Side-chain replacements in a minibinder designed against a YokE-like PH domain

The target was a YokE-like PH domain-containing protein from Bacillales.

Target sequence: MRNEQDALSLVRASLKEDEEVRQSLFGTVHLPFMSARRKRKGLLVATNQRLAFYTQQFGTETFEPYDYKEIDAVETRHHYAHGQQVVVQQDGQEQILSAIESANIFDCVNFIQQKI

Starting binder sequence: MSEREREREREAREIYQETRGALRRASPEGRLAIYEEGRELLSDNLSERDARVVMALLYRELLRLAAQ

Co-folded model of the target and the binder:
Amino acid sequence: MRNEQDALSLVRASLKEDEEVRQSLFGTVHLPFMSARRKRKGLLVATNQRLAFYTQQFGTETFEPYDYKEIDAVETRHHYAHGQQVVVQQDGQEQILSAIESANIFDCVNFIQQKI
Amino acid sequence: MSEREREREREAREIYQETRGALRRASPEGRLAIYEEGRELLSDNLSERDARVVMALLYRELLRLAAQ
């Protein structure tokens, strides 16, 4: 999965039939894996129904959906090592997309904030 | 060895083993794409120096698979 368009094409299979992507950001998704939080290229997608983090590595997909009602907050953050971040607070946890290359960060965060 | 160095070595080993396993499962035609996918994963998680070391090991694995 090399770019946002490829990722958007691939994520369609994980979405519901009546689900539409309304906003998306491409960057580095921070996932737990084995002994350390692992970083992989992926998407944050905000749909008409829910928020989701999506990655694919070596043919294996991860799709982590969060109902908007489960989300406590969404914010932007700048990290000296990880660049621009969107941080989603959910169930006492932080779900992070970093190194965001998409130009629409504020539009995406505003959309999510209107839904939570 | 410090805790931070131990964690970095563990991370490198895990990525190496994951990528190597994917190379071994792949068809010959798909191996180069998996190798490049592994390069991206290493770049996101390791220093440039550590990533280069692991990439050298993965390249040797690629050659070994091509020889069988």

Every structure and binding outcome described here was predicted by computation, and none was measured.

Variant 1. L58A, in helix 3 of the binder, was predicted to bind much worse than the starting design. L58 had made no persistent contact with the target, and with alanine in its place the binder could not be positioned reliably. No lost contact accounted for this. Leucine may have helped hold the binder's helices together, in which case shortening it would have loosened the scaffold behind the binding face. The starting design remained the running best.

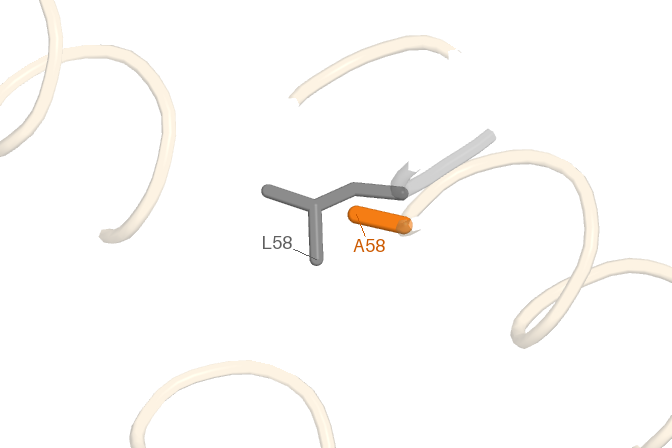
Binder replacement L58A, with the old side chain in gray and the new one in orange; target residues, blue in these close-ups, are too distant to appear here. Here and below, any dashes link polar atoms that lie close in one sampled model; the description keeps to bonds found in a majority of the models.

Variant 2. With E11K and E14P in helix 1 and E37M in helix 2, the modelled interaction became much weaker. In the running best, E11 had rested against target A36, while E14 had formed a hydrogen bond with target S35 and a salt bridge with target R38. E37 had hydrogen-bonded to target Q57 and the backbone of target F58, and packed against both. The variant had no dependable binding mode. Proline and methionine could hardly reproduce those polar bonds, and lysine added positive charge near a basic patch of the target, but the separate effects could not be distinguished.

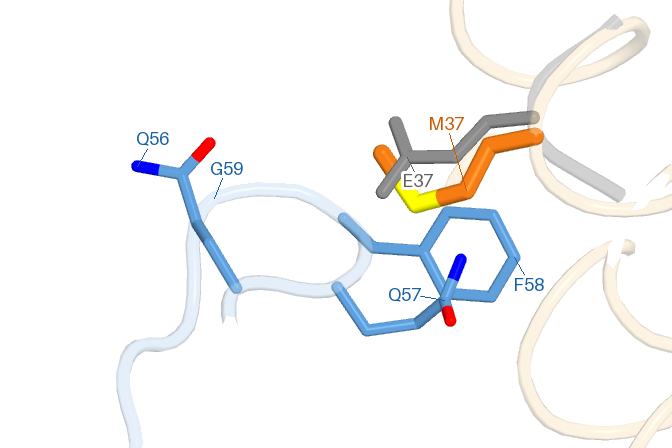
E37M beside target Q56, Q57, F58 and G59, with the variant superimposed on the earlier design's pose.

Variant 3. The combination of E11Y, A22L and L41Y was expected to be a weaker binder than the running best. Y11 exchanged the contact with target A36 for a hydrogen bond to the backbone of target R37. L22, in helix 1, touched target F58 as alanine had. Y41, in helix 2, kept leucine's contacts with target Q57 and F58 and also packed against and hydrogen-bonded to target R38. Elsewhere, binder E18 lost its salt bridge with target R40, and both E18 and T19 lost contact with F58. The larger side chains may together have displaced helix 1 from that aromatic ring, at a cost the new hydrogen bonds did not repay.

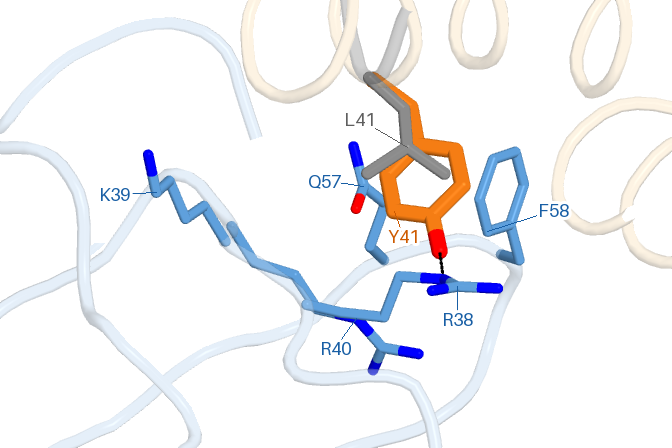
L41Y among target R38, K39, R40, Q57 and F58.

Variant 4. R10Y, G38Y and E40W together were computed to be highly unfavorable. Binder R10, in helix 1, had lain against target S35. In helix 2, G38 had only grazed target F58, and E40 had packed against target K41. No trustworthy complex emerged once all three were aromatic. A ring in place of glycine could have crowded either F58 or the binder's own core, although no replacement in this set was examined alone.

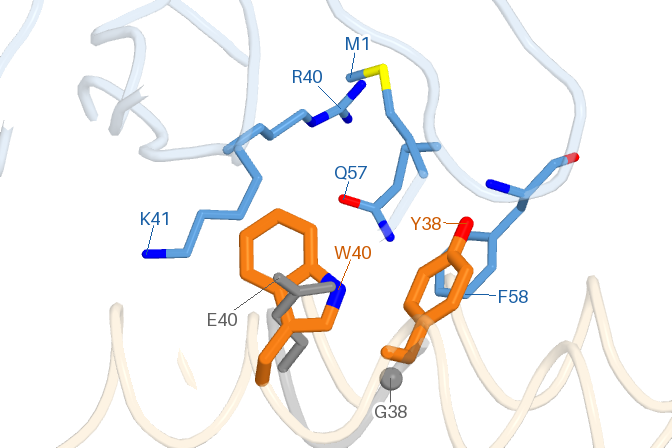
E40W and G38Y near target M1, R40, K41, Q57 and F58, with the variant overlaid on the earlier design's pose.

Variant 5. E18D, in helix 1, was predicted to be harmful. Glutamate had formed salt bridges with target R38 and R40 and packed against target F58, whereas the aspartate variant could not be placed with confidence. Because the negative charge was preserved, charge alone was evidently insufficient. Aspartate is shorter by one methylene group and less inclined to form a helix, so it may have reached the target less well or made helix 1 less stable.

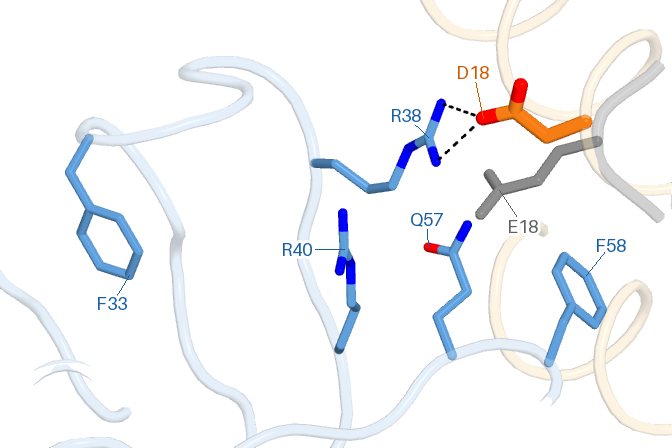
E18D with target F33, R38, R40, Q57 and F58.

Variant 6. When T19W, E37V and N45D were introduced, the binder was predicted to bind far worse, and its position on the target became uncertain. T19, in helix 1, had packed against target F58, where tryptophan would need much more room. Valine could not supply the side-chain hydrogen bonding of E37 near target Q57 and F58. N45, in helix 2, had packed against target K39 and hydrogen-bonded to its backbone, and aspartate lacks asparagine's donor group. Any of these changes could have contributed.

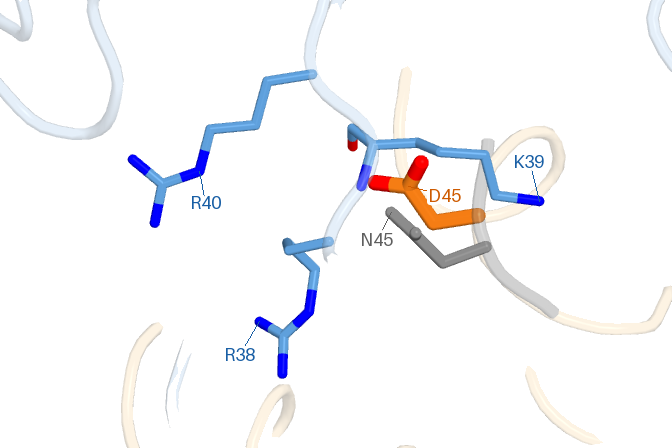
N45D next to target R38, K39 and R40, with the variant laid over the earlier design's pose.

Variant 7. A22V, E37W and E40H gave what was expected to be a much weaker binder. A22 had contacted target F58, E37 had bonded to target Q57 and the F58 backbone, and E40 had lain against target K41. The modelling did not settle on a bound arrangement for the variant. Removing two acidic groups opposite a basic surface while adding bulk around F58 was a plausible cause. E37 had also been replaced in variants 2 and 6, but always alongside other residues, so its importance was only suggested.

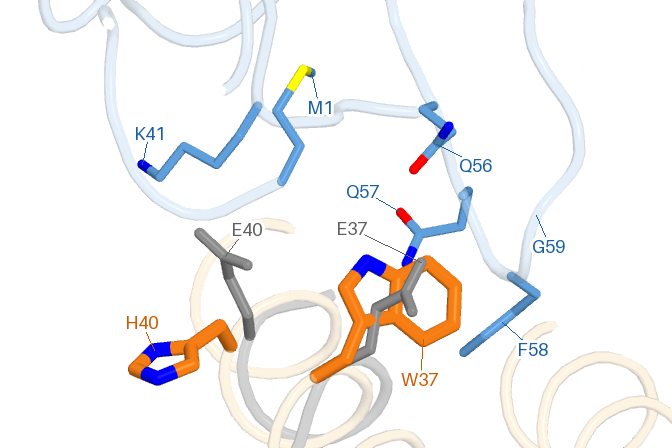
E37W and E40H near target M1, K41, Q56, Q57, F58 and G59, with the variant superimposed on the earlier design's pose.

Variant 8. D44E, in helix 2, made the modelled interaction much weaker. D44 had formed a salt bridge with target K41 and, through its backbone, a hydrogen bond with target K39. The glutamate variant had no reliable placement, despite carrying the same charge. Moving the carboxylate outward may have put it in an unsuitable spot against this target strand, but no new contacts were available to confirm that.

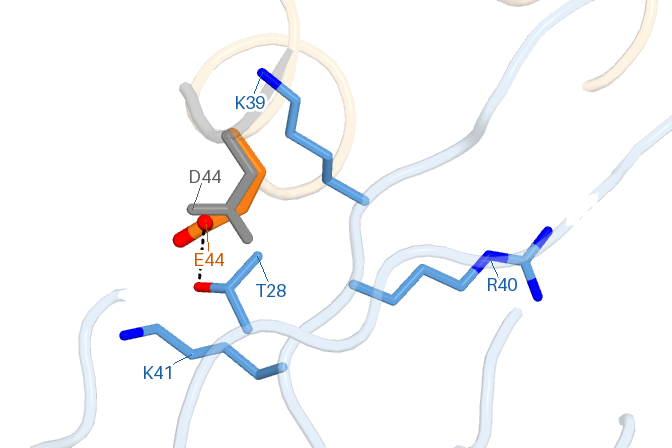
D44E facing target T28, K39, R40 and K41.

Variant 9. E40A, L41E and D44E, all in helix 2, were jointly predicted to be very harmful. E40 had packed against target K41, L41 against target Q57 and F58, and D44 had paired with K41. Here too the bound arrangement was unresolved. Glutamate at binder position 41 put a charge where leucine had covered an aromatic ring, which was probably a poor match. However, D44E had caused a large predicted loss by itself, so little could be concluded about the other two replacements.

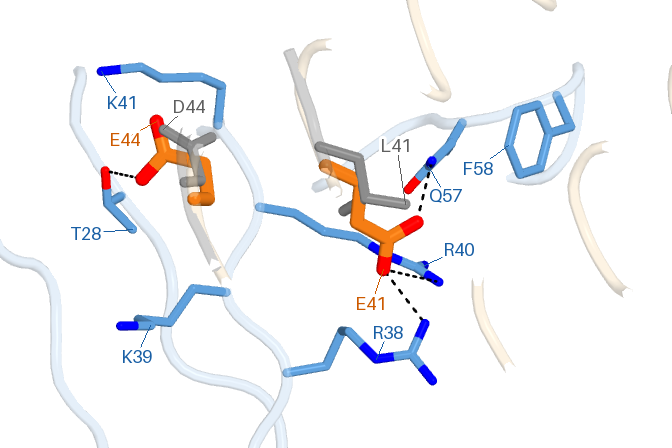
L41E and D44E with target T28, R38, K39, R40, K41, Q57 and F58.

Variant 10. E14P alone was predicted to bind worse than the running best, which was still the starting design. Proline could form neither glutamate's hydrogen bond to target S35 nor its salt bridge to target R38, and the complex could not be modelled confidently. Proline also lacks a backbone amide hydrogen and tends to kink a helix. The result could therefore have reflected lost bonds, distortion of helix 1, or both.

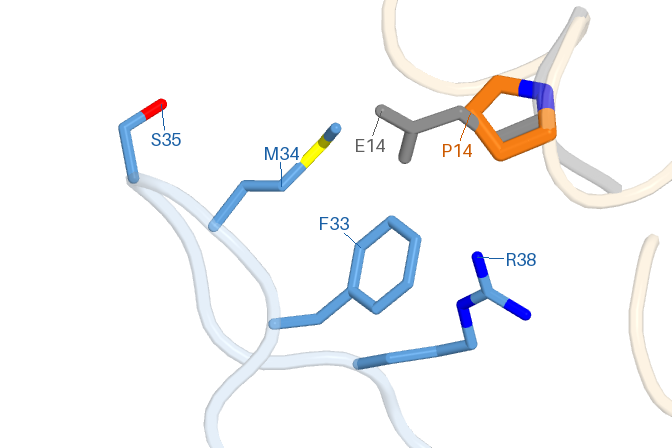
E14P near target F33, M34, S35 and R38.

Variant 11. E11A, in helix 1, was computed to be favorable. Glutamate had packed against target A36, whereas alanine only brushed target R38. Farther along the interface, binder L41 gained contacts with target F33 and R40, and binder D44 packed against target K39. Binder E18 lost its salt bridges with R38 and R40, and binder E37 lost its hydrogen bond to target Q57. A small, helix-favoring residue may have let the binder settle so that better packing outweighed those polar losses. This reading was compatible with the poorer results for lysine and tyrosine here, though both had come with other replacements. The variant became the running best.

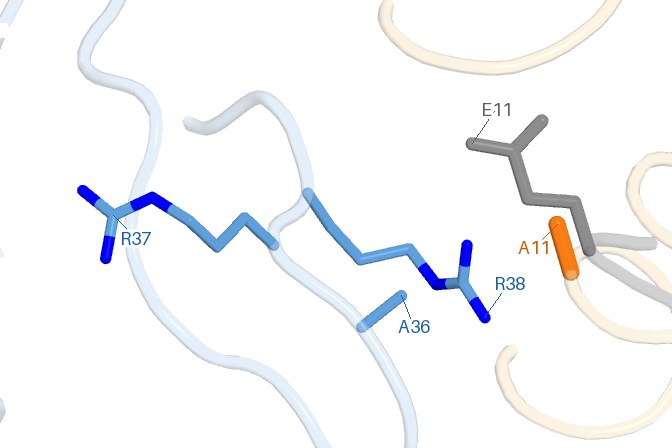
E11A beside target A36, R37 and R38.

Variant 12. With E9L added in helix 1, the design was expected to be a weaker binder than variant 11. Neither residue at this position contacted the target consistently. Binder E18 regained its salt bridge with target R40, and E37 regained its hydrogen bond and packing with target Q57, but L41 lost contact with target F33. This partly reversed the shift seen in variant 11 and again suggested that nonpolar packing mattered more than those polar bonds. The contacts did not show how position 9 exerted its effect, and E9 was retained.

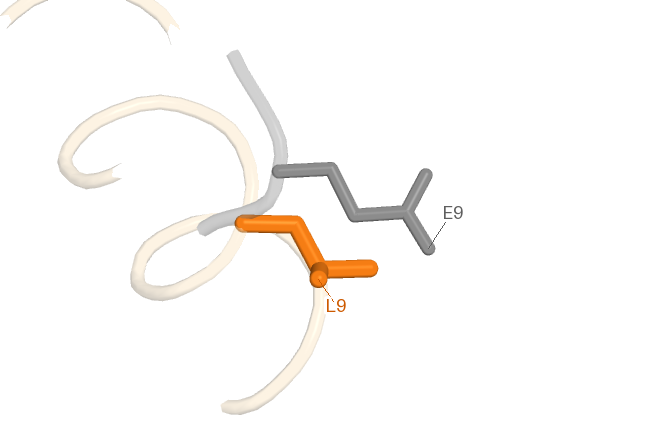
E9L, with no target residue near enough to be drawn.

Variant 13. R24A in helix 1, I34V in helix 2 and L63A in helix 3 were together predicted to bind better than variant 11. Positions 24 and 63 had no lasting contact with the target before or afterward. V34 packed against target F58 as isoleucine had, and binder E37 recovered its hydrogen bond and packing with target Q57, this time with L41 still touching target F33. The smaller side chains may have subtly adjusted how the helices sat, but none could be credited individually. All three were carried forward in the new running best.

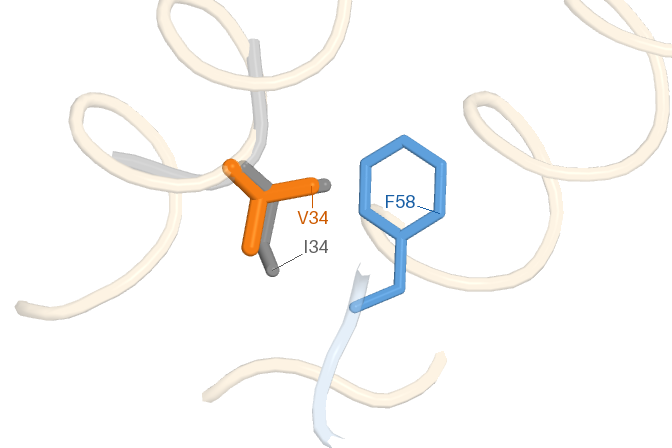
I34V against target F58.

Variant 14. L41N, in helix 2, was computed to be strongly unfavorable relative to variant 13. Leucine had packed against target F33, R40, Q57 and F58, and without it no credible binding mode was found. Asparagine is similar in size but polar, and it was probably ill suited to a site lined by phenylalanine rings. Together with the tyrosine and glutamate combinations of variants 3 and 9, this single replacement pointed to a preference for a medium-sized, nonpolar side chain.

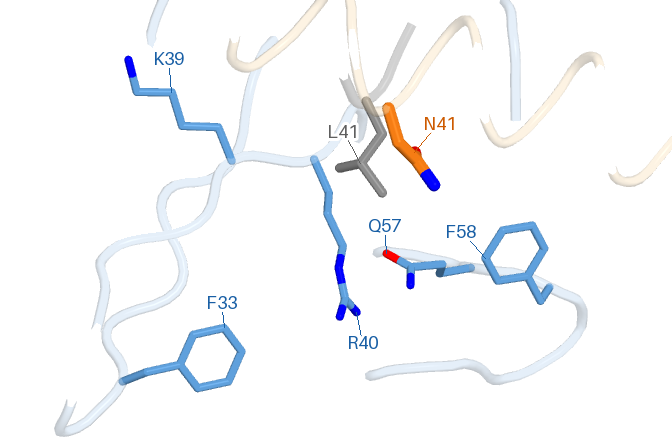
L41N among target F33, K39, R40, Q57 and F58.

Variant 15. D44L, in helix 2, strengthened the modelled interaction relative to variant 13. By this stage aspartate's only steady contact was packing against target K39, whereas leucine packed against both K39 and R40. Binder E18 also gained contact with target M34, and binder E40 with target K41. Lysine and arginine have long hydrocarbon stems beneath their charged tips, and leucine probably made use of these. In light of D44E, which was tested on the starting design, the benefit seemed to come from nonpolar character rather than extra size. This variant became the running best.

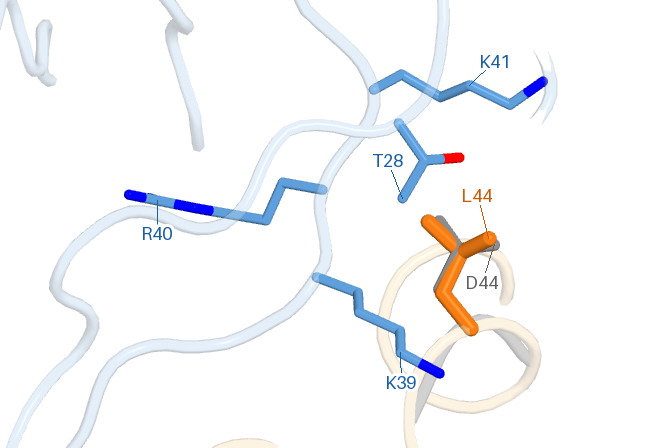
D44L facing target T28, K39, R40 and K41.

Variant 16. E9L, now made on variant 15, was predicted to be harmful. Position 9 again stayed clear of the target. Binder L44 added a contact with target K41, while binder E18 lost the one with target M34. These small shifts did not clearly explain the result. The agreement with variant 12 suggested an indirect role for glutamate, perhaps in pairing with nearby arginines of helix 1, and the replacement was not kept.

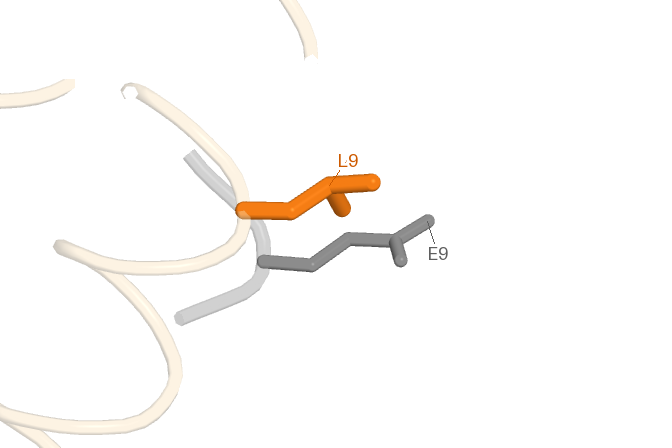
E9L, which has no target residue close enough to be shown.

Variant 17. S27P, in the binder loop between helices 1 and 2, was predicted to leave binding essentially unchanged. Neither serine nor proline made steady contact with the target. A loop away from the interface could presumably accommodate proline more easily than helical position 14 had. Serine was retained, and the running best did not change.

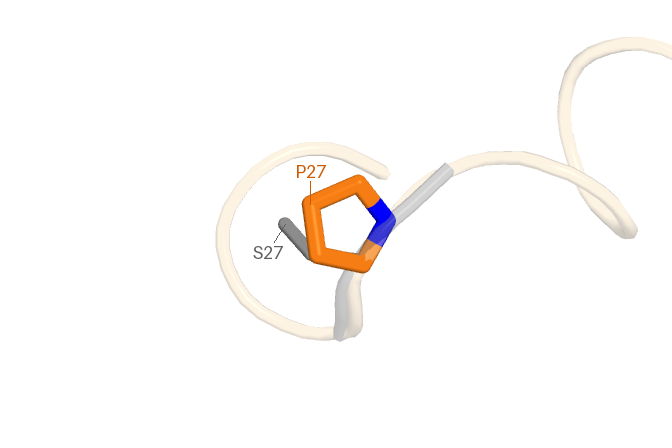
S27P, with no target residue within drawing range.

The best design overall was variant 15, which carried E11A, R24A, I34V, D44L and L63A. It was predicted to bind much better than the starting design, and its interface was modelled with confidence.

Final binder sequence: MSERERERERAAREIYQETRGALARASPEGRLAVYEEGRELLSLNLSERDARVVMALLYRELARLAAQ

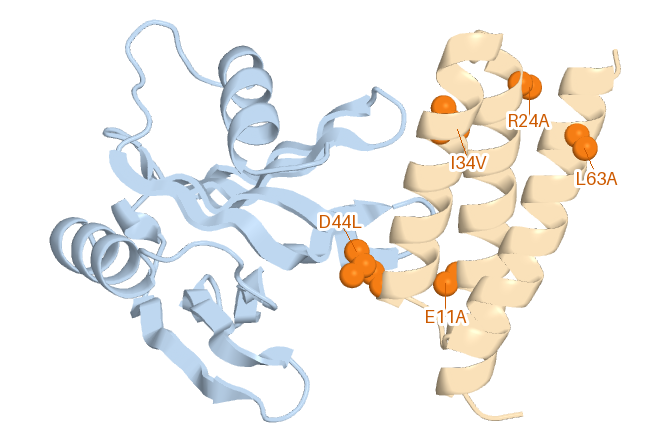
The whole final complex, with the target in pale blue, the binder in pale orange and the side chains that differ from the starting design as orange spheres.

Overall, the predictions favored a binder that covered target F58 and F33 with closely fitting side chains from helices 1 and 2. Binder E18, T19, A22, V34, E37 and L41 surrounded F58, while I15, E18 and L41 met F33. Single replacements supported a medium-sized nonpolar residue at binder position 41, glutamate over aspartate at 18, a small residue at 11, and leucine at 44 against target K39 and R40. Polar contacts bordered this packing in the final model: binder E7 and E14 paired with target R38, E14 also bonded to target S35, E37 to target Q57 and the F58 backbone, and N45 to the backbone of target K39. These appeared worth preserving, although their individual contributions were not established.

The predictions disfavored a polar side chain at binder position 41, glutamate at 44, proline at 14 and combinations that added bulk around target F58. They also favored keeping binder E9 and L58, even though neither steadily touched the target. Although this face of the target was rich in lysine and arginine, additional salt bridges did not reliably improve predicted binding, and the favored designs instead combined snug nonpolar packing with well-placed polar groups.